# Minibinder swaps against a Sphingomonas DUF5615 domain-containing protein

Target sequence: MKLLADQNVHRRVVLRLRDAGYDVEFILETMPGRLDEQILARPDIGELVFITGDKGFGRWIFDLGLPRPLSILYSRLPQPDWADTADRLLRILEEGVAPGQMITITKDGERTKPFPLGASNG

Starting binder: MSEEDERRLQELKERLARLVRELVRDEGAYDRMMKIASDMAELVPPLSERGRELQRIKNAADQLFNAGVADEPDYELVESLAEEILERLENV

Here is the predicted structure of the unmutated complex.
């Protein structure tokens, strides 16, 4: 399982996930400044679990039907709480991430929303 | 876009510009800037020129934040990215 972290993800979160043994590509390192549609246009996007701090990707998937990652982990926790964000992500990843889900992380818990079924990949 | 949405967008533009001029090195300021940029993005079509400029502003803010909180902060880069954000806001 490969993770793709948006450039709005705190650098220390990315480092913590890598230290735990996950294969994490950080967009700040490999695709800096790319638009969301450019990120989603990657040929391998459907194999990646995408991690982001920005709700904009929800609009791309749920409202506009653009190509989608395997699943999305969306953290609403503020940047000073990066250690809590990392801990929450690690727990979710250890429990397993089902395909086609957007998991939203808040201070109060997690919400899971399935991707819409209308988009066809083939 | 309604006249009310356009007025709201201009208000958010001014608030974001003030934050960028005043606070460029603070995690709390970054969260506030991103909240304002996200509110602006909700007012414009995401595949529009304005929507793409807002994404570029958010990307510059992400880079600005990472440059400022690094173990060895790059304050010249922080200032350069702040100037970029202000320039791009003129296109929104």
């Amino acid at each position: 399982m490969k993770l793709l972290a948006d450039q709005n993800v705190h650098r220390r979160v990315v480092l913590r996930l890598r230290d735990a043994g996950y294969d994490v590509e950080f967009i700040l390192e490999t695709m800096p400044g790319r638009l969301d549609e450019q990120i989603l246009a990657r040929p391998d996007i459907g194999e990646l679990v995408f991690i982001t701090g920005d709700k904009g990707f929800g609009r791309w998937i749920f409202d506009l039907g653009l190509p989608r990652p395997l699943s999305i982990l969306y953290s609403r926790l503020p940047q000073p709480d990066w250690a809590d964000t990392a801990d929450r992500l690690l727990r979710i990843l250890e429990e397993g991430v089902a395909p086609g889900q957007m998991i939203t992380i808040t201070k109060d818990g997690e919400r899971t929303k399935p991707f819409p079924l209308g988009a066809s990949n083939g | 876009m309604s006249e009310e949405d356009e007025r709201r967008l201009q208000e958010l533009k001014e608030r974001l510009a003030r934050l960028v001029r005043e606070l460029v090195r603070d995690e709390g300021a970054y969260d506030r800037m991103m909240k304002i940029a996200s509110d602006m993005a909700e007012l414009v079509p995401p595949l529009s020129e304005r929507g793409r400029e807002l994404q570029r502003i958010k990307n510059a803010a992400d880079q600005l934040f990472n440059a400022g909180v690094a173990d060895e902060p790059d304050y010249e880069l922080v200032e350069s990215l702040a100037e970029e954000i202000l320039e791009r806001l003129e296109n929104v």

All structures and outcomes here come from comparing computer predictions of the interface, and none is measured.

## Round 1: p.Asn66Leu

Problem: Binder Asn66, in helix 3, hydrogen-bonds to target Arg11 and touches Leu28. Does leucine compromise binding relative to the starting template?

Solution: Yes, predicted binding falls sharply. Only the Leu28 contact survives, suggesting that a purely nonpolar side chain suits this site poorly.

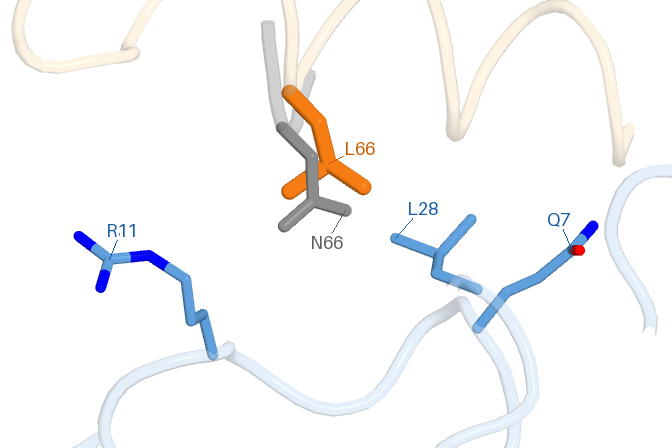
p.Asn66Leu, with the old side chain gray, the new one orange, and target Gln7, Arg11 and Leu28 blue. Throughout, dashed lines are the polar contacts of just the one model drawn; the discussion ignores those that don't recur across predictions.

## Round 2: p.Gln55Lys

Problem: Binder Gln55, in helix 3, lies against target Leu35 and Asp36, hydrogen-bonding to the latter's backbone. Does lysine improve complementarity?

Solution: No, modelled binding worsens. Lysine forms salt bridges with target Asp36 and Asp54 but loses the backbone bond. Partly burying its charge may cost more than the bridges return.

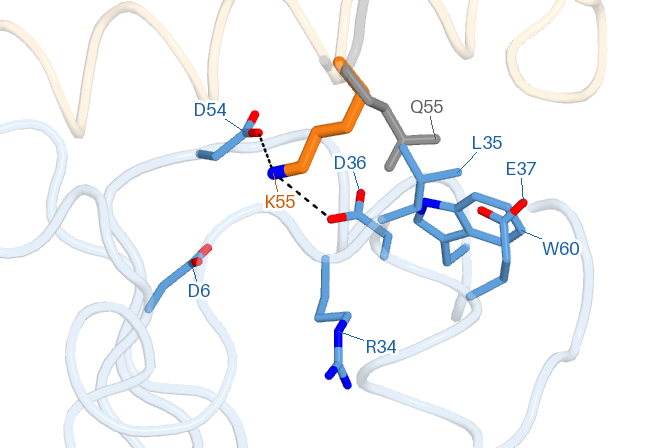
p.Gln55Lys beside target Leu35, Asp36 and Asp54.

## Round 3: p.Asn66Ser

Problem: Binder Asn66 contacts target Arg11 and Leu28. Is serine predicted to improve on the template?

Solution: No, they are roughly equal. Serine loses the Arg11 hydrogen bond and only grazes Leu28. New contacts elsewhere, including binder Met34 with target Asn8, may compensate.

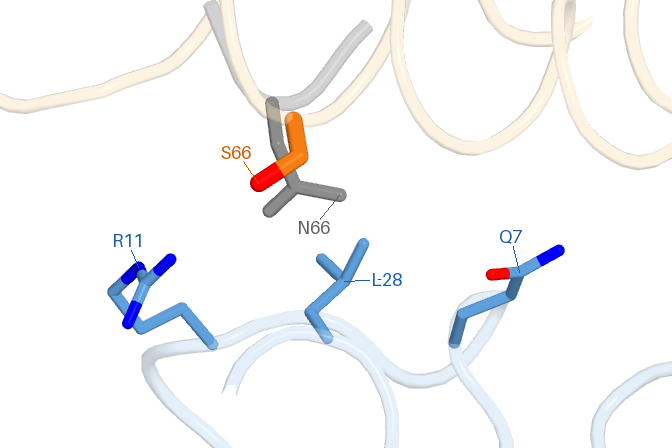
p.Asn66Ser beside target Gln7, Arg11 and Leu28.

## Round 4: p.Asn59Tyr

Problem: Binder Asn59, in helix 3, hydrogen-bonds to target Gln7 and the backbones of Gly33 and Arg34. Is tyrosine tolerated without loss of affinity?

Solution: No, predicted affinity drops greatly. Tyrosine reaches target Pro32 but keeps only the hydrogen bond to Gly33. Its bulky ring probably cannot reproduce the compact amide's network.

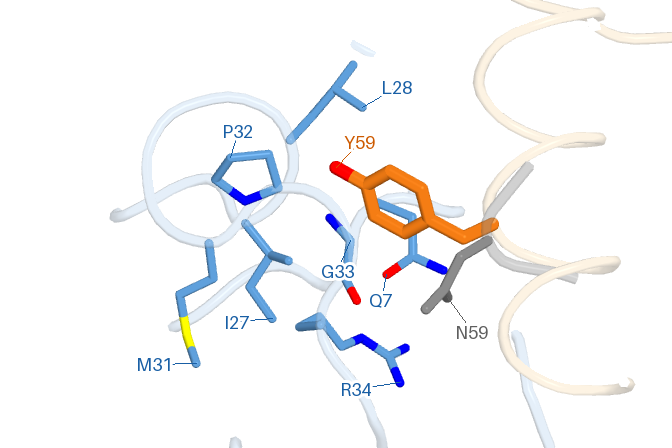
p.Asn59Tyr beside target Gln7, Pro32, Gly33 and Arg34.

## Round 5: p.Asn66Tyr

Problem: Binder Asn66 bonds to target Arg11 beside Leu28. Does tyrosine weaken or strengthen the grip?

Solution: It weakens the predicted grip. Tyrosine keeps Leu28 and trades Arg11 for hydrogen bonds to the target backbone at Gln7 and Val9. The rigid ring may fit awkwardly.

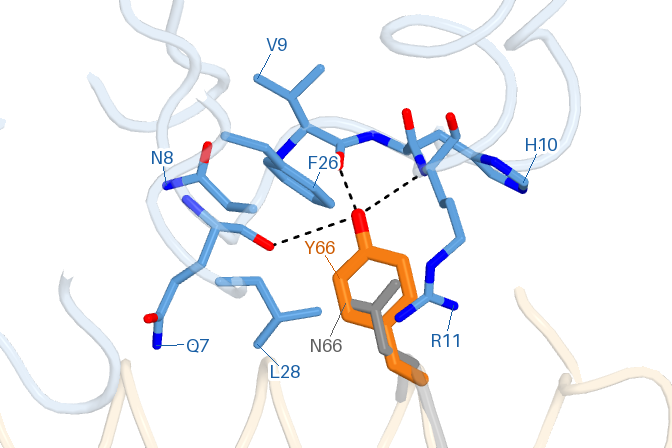
p.Asn66Tyr beside target Gln7, Val9, Arg11 and Leu28.

## Round 6: p.Asn59Leu

Problem: Binder Asn59 links target Gln7, Gly33 and Arg34. How does leucine look for binding?

Solution: Poor; computed binding deteriorates. Leucine rests against Gln7 and Gly33 without hydrogen bonds, so similar size apparently cannot replace polarity.

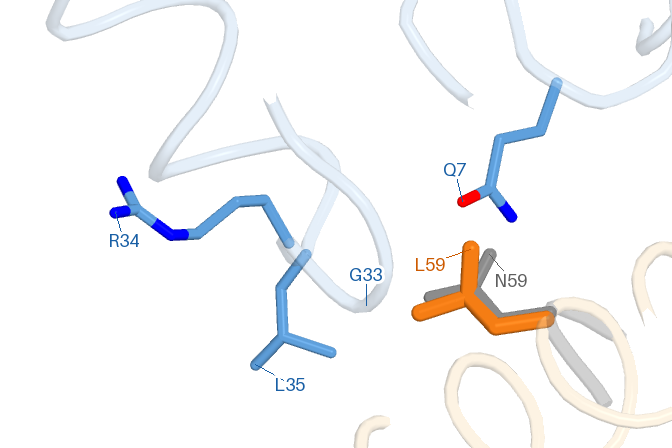
p.Asn59Leu beside target Gln7, Gly33 and Arg34.

## Round 7: p.Asp31Asn

Problem: Binder Asp31, in helix 2, touches target Pro78 and Gln79 and hydrogen-bonds to the latter's backbone. Does asparagine compromise binding?

Solution: Yes, severely, in the prediction. Asparagine merely brushes target Gln79 and Pro80, and the backbone bond disappears. The carboxylate is probably the better hydrogen-bond acceptor here.

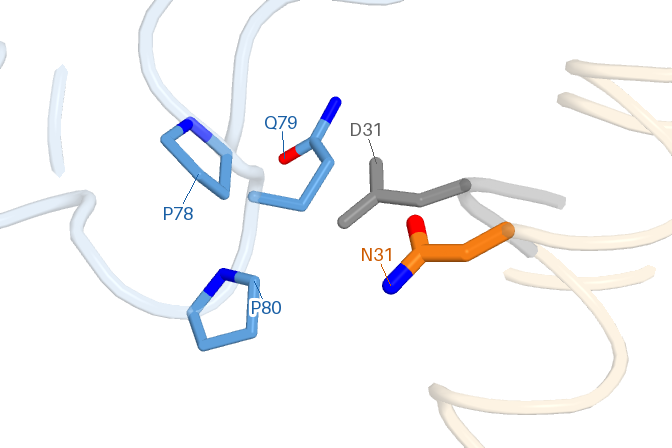
p.Asp31Asn beside target Pro78, Gln79 and Pro80.

## Round 8: p.Asn59Ser

Problem: Binder Asn59 bonds to target Gln7, Gly33 and Arg34. Does serine improve complementarity?

Solution: No, predicted binding worsens. Serine still bonds to Gln7 and Gly33, but seems too short to reach Arg34 or fill the space.

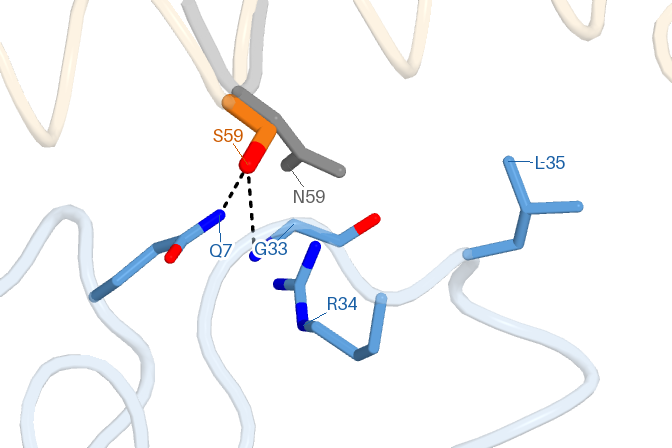
p.Asn59Ser beside target Gln7, Gly33 and Arg34.

## Round 9: p.Asn66Trp

Problem: Binder Asn66 meets target Arg11 and Leu28. Is tryptophan predicted to be an improvement?

Solution: No, a step backward. It touches target His10, Leu28 and Gln79 and bonds to the Gln7 backbone, but loses Arg11. As with tyrosine, bulk may outweigh the added contacts.

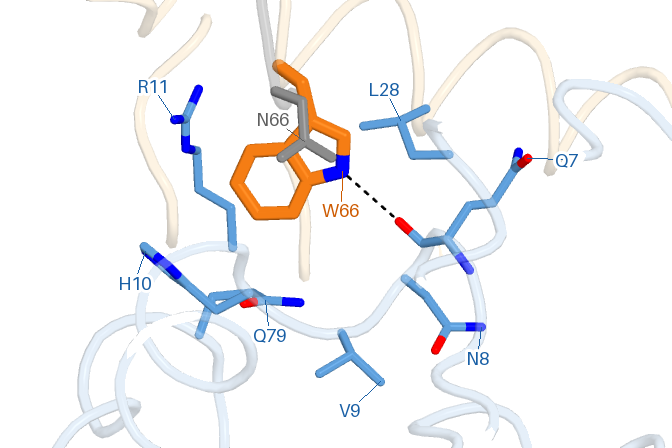
p.Asn66Trp beside target Gln7, His10, Leu28 and Gln79.

## Round 10: p.Asn59Thr

Problem: Binder Asn59 engages target Gln7, Gly33 and Arg34. Is threonine tolerated without loss of affinity?

Solution: No, modelled affinity falls. Threonine touches only Gly33 and makes no hydrogen bonds, perhaps because its short, branched side chain misplaces the hydroxyl.

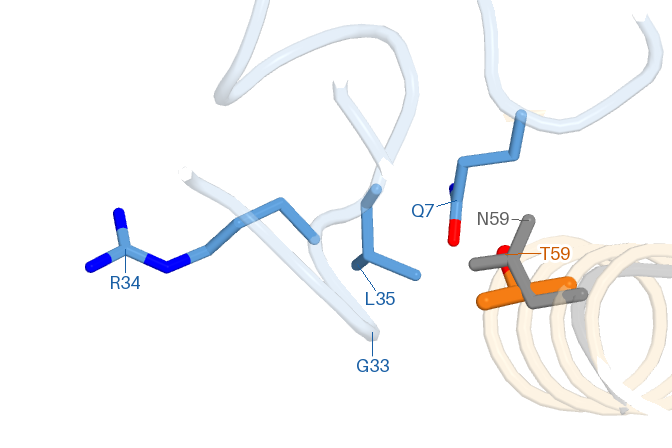
p.Asn59Thr beside target Gln7, Gly33 and Arg34.

## Round 11: p.Asn59Ala

Problem: Binder Asn59 bridges target Gln7 and the Gly33–Arg34 backbone. Does alanine weaken or strengthen the grip?

Solution: It weakens the computed grip. Only contact with Gly33 remains, and the missing hydrogen bonds are the likely cause.

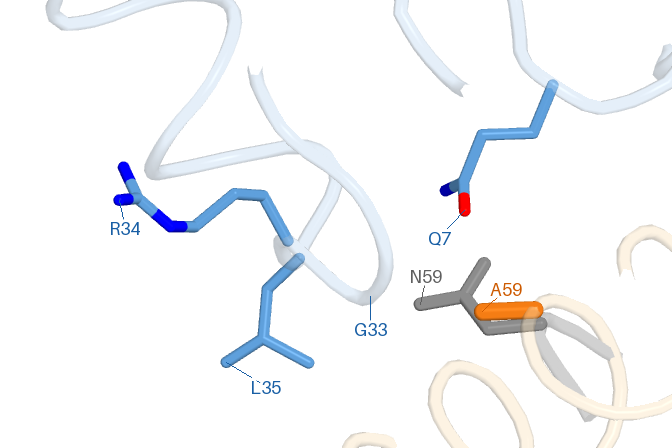
p.Asn59Ala beside target Gln7, Gly33 and Arg34.

## Round 12: p.Asn66Gln

Problem: Binder Asn66 contacts target Arg11 and Leu28. How does glutamine look for binding?

Solution: Promising: predicted binding improves, and this becomes the template. Glutamine bonds to the target backbone at Gln7, Val9 and Arg11 while lying against Arg11 and Leu28. Binder Gln63 gains a bond to target Gln7, and binder Val69 meets target His10 and Arg11. One extra methylene probably carries the amide to this loop without a ring's bulk.

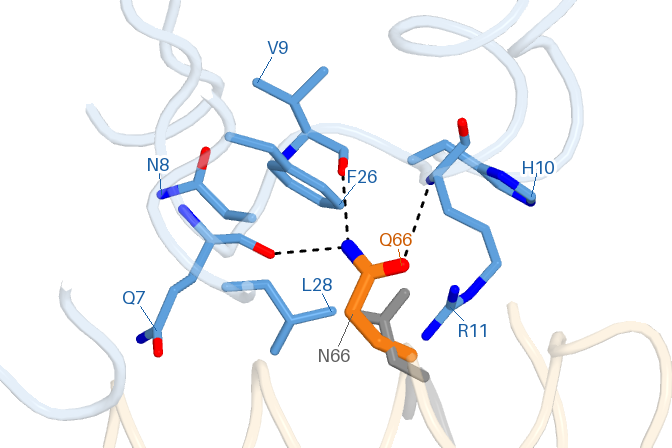
p.Asn66Gln beside target Gln7, Val9, Arg11 and Leu28.

## Round 13: p.Glu27Asp

Problem: Binder Glu27, in helix 2, skims target His10 and Pro80. Does aspartate compromise binding relative to the new template?

Solution: No, predicted binding matches it. Aspartate makes no lasting target contact, but there was apparently little to lose. The template keeps Glu27.

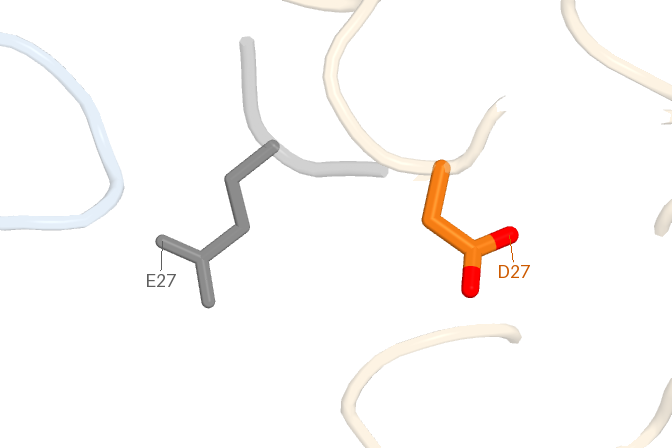
p.Glu27Asp, with the old binder overlaid on the new pose and no target residue near enough to draw.

## Round 14: p.Arg52Lys

Problem: Binder Arg52, in helix 3, touches target Leu35 and forms a salt bridge with Glu37. Does lysine improve complementarity?

Solution: No, modelled binding is about the same, and Arg52 stays. Lysine loses the bridge and only grazes Leu35, suggesting these contacts contribute little.

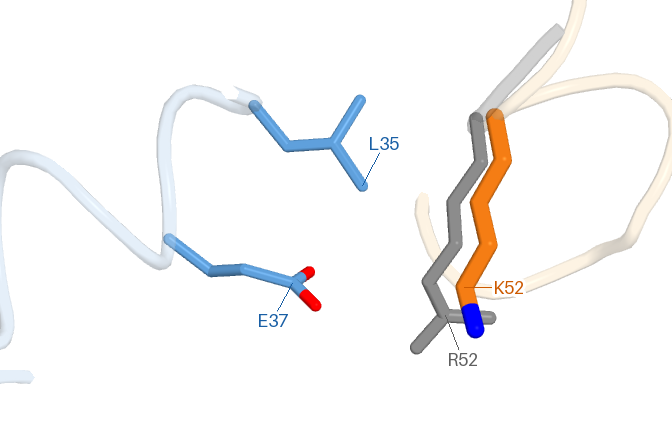
p.Arg52Lys beside target Leu35 and Glu37.

## Round 15: p.Leu47Met

Problem: Binder Leu47, in a loop, rests against target Trp60. Is methionine predicted to improve on the template?

Solution: No, it is roughly equal, and Leu47 stays. Methionine also contacts Trp60, so either hydrophobic side chain seems adequate.

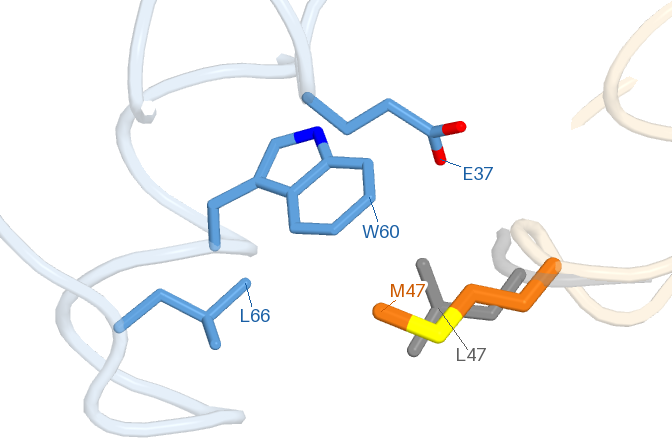
p.Leu47Met beside target Glu37, Trp60 and Leu66.

## Round 16: p.Gln55Met

Problem: Binder Gln55 touches target Leu35 and bonds to the Asp36 backbone. Is methionine tolerated without loss of affinity?

Solution: Yes, predicted affinity is essentially unchanged, though the swap is not kept. Methionine lies against target Leu35, Asp36 and now Trp60, which may offset the lost hydrogen bond.

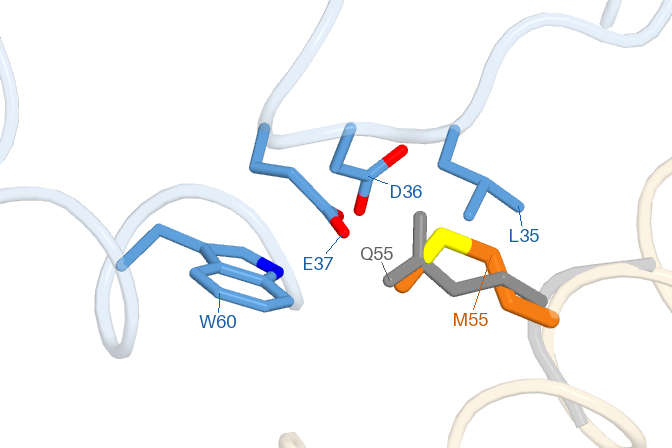
p.Gln55Met beside target Leu35, Asp36 and Trp60.

## Round 17: p.Asp31Asn

Problem: In the template carrying Gln66, binder Asp31 still touches target Pro78 and bonds to the Gln79 backbone. Does asparagine weaken or strengthen the grip?

Solution: It weakens the predicted grip. The bond vanishes again, leaving faint contact with target Pro78, Gln79 and Pro80, which supports a preference for the carboxylate.

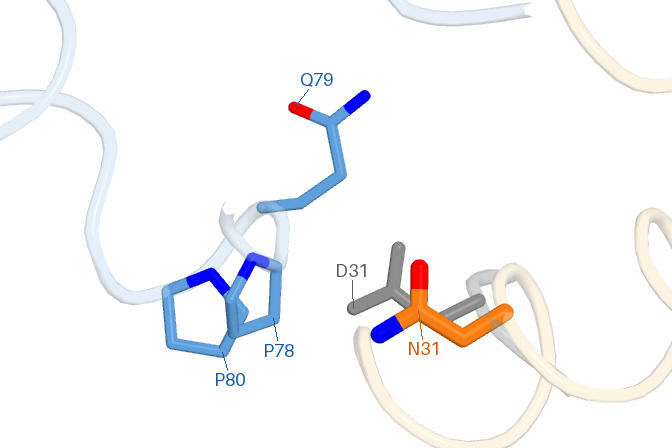
p.Asp31Asn beside target Pro78, Gln79 and Pro80.

## Round 18: p.Val69Ile

Problem: Binder Val69, in helix 3, touches target His10 and Arg11. How does isoleucine look for binding?

Solution: Unremarkable, with computed binding about the same, so Val69 stays. Isoleucine touches the same residues, and its extra carbon apparently adds little.

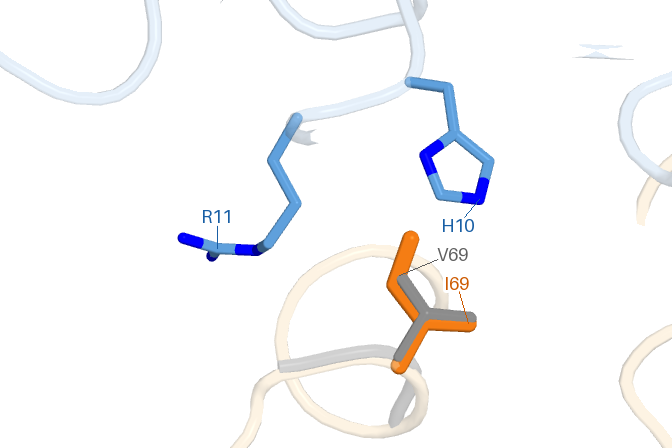
p.Val69Ile beside target His10 and Arg11.

## Round 19: p.Asp62Ser

Problem: Binder Asp62, in helix 3, lies against target Gln7 and Asn8, near Asp6. Does serine compromise binding?

Solution: No, predicted binding improves, and the swap joins the template. Serine keeps both contacts and probably relieves repulsion from the negative Asp6. Shifts elsewhere may also matter: binder Glu27 bonds to target His10 and binder Met34 meets target Asn8 and Gln79, although binder Glu42 loses its salt bridge with target Lys55.

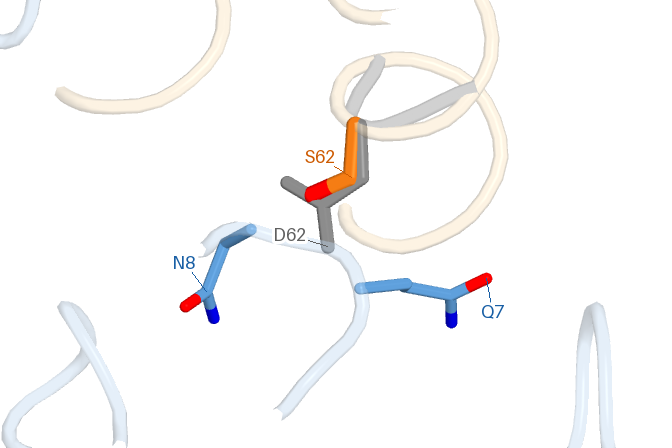
p.Asp62Ser beside target Gln7 and Asn8.

## What this target wants from a binder

The best design carries p.Asp62Ser/p.Asn66Gln and is predicted to bind far better than the start, with a confidently modelled interface.

Final binder: MSEEDERRLQELKERLARLVRELVRDEGAYDRMMKIASDMAELVPPLSERGRELQRIKNAASQLFQAGVADEPDYELVESLAEEILERLENV

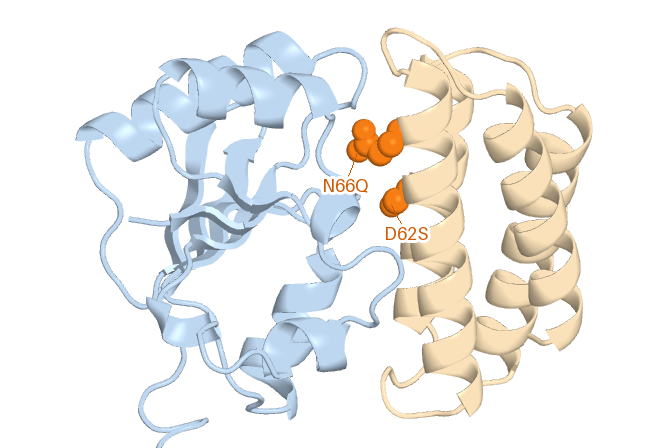
The final complex, with the target pale blue, the binder pale orange and the p.Asp62Ser/p.Asn66Gln side chains as orange spheres.

The predictions favor polar side chains of suitable length that hydrogen-bond to the backbone of the target's loops. On the binder, these are Asp31 for target Gln79, Asn59 for target Gly33 and Arg34, and Gln66 for target Gln7, Val9 and Arg11. They also favor small, neutral serine at binder position 62, near target Asp6. Binder positions 27, 47, 52 and 69 tolerate the conservative swaps tried, and position 55 accepts methionine.

In the binder, the predictions argue against replacing Asn59, changing Asp31 to asparagine, placing lysine at 55, keeping aspartate at 62, or using leucine or a large aromatic residue at 66.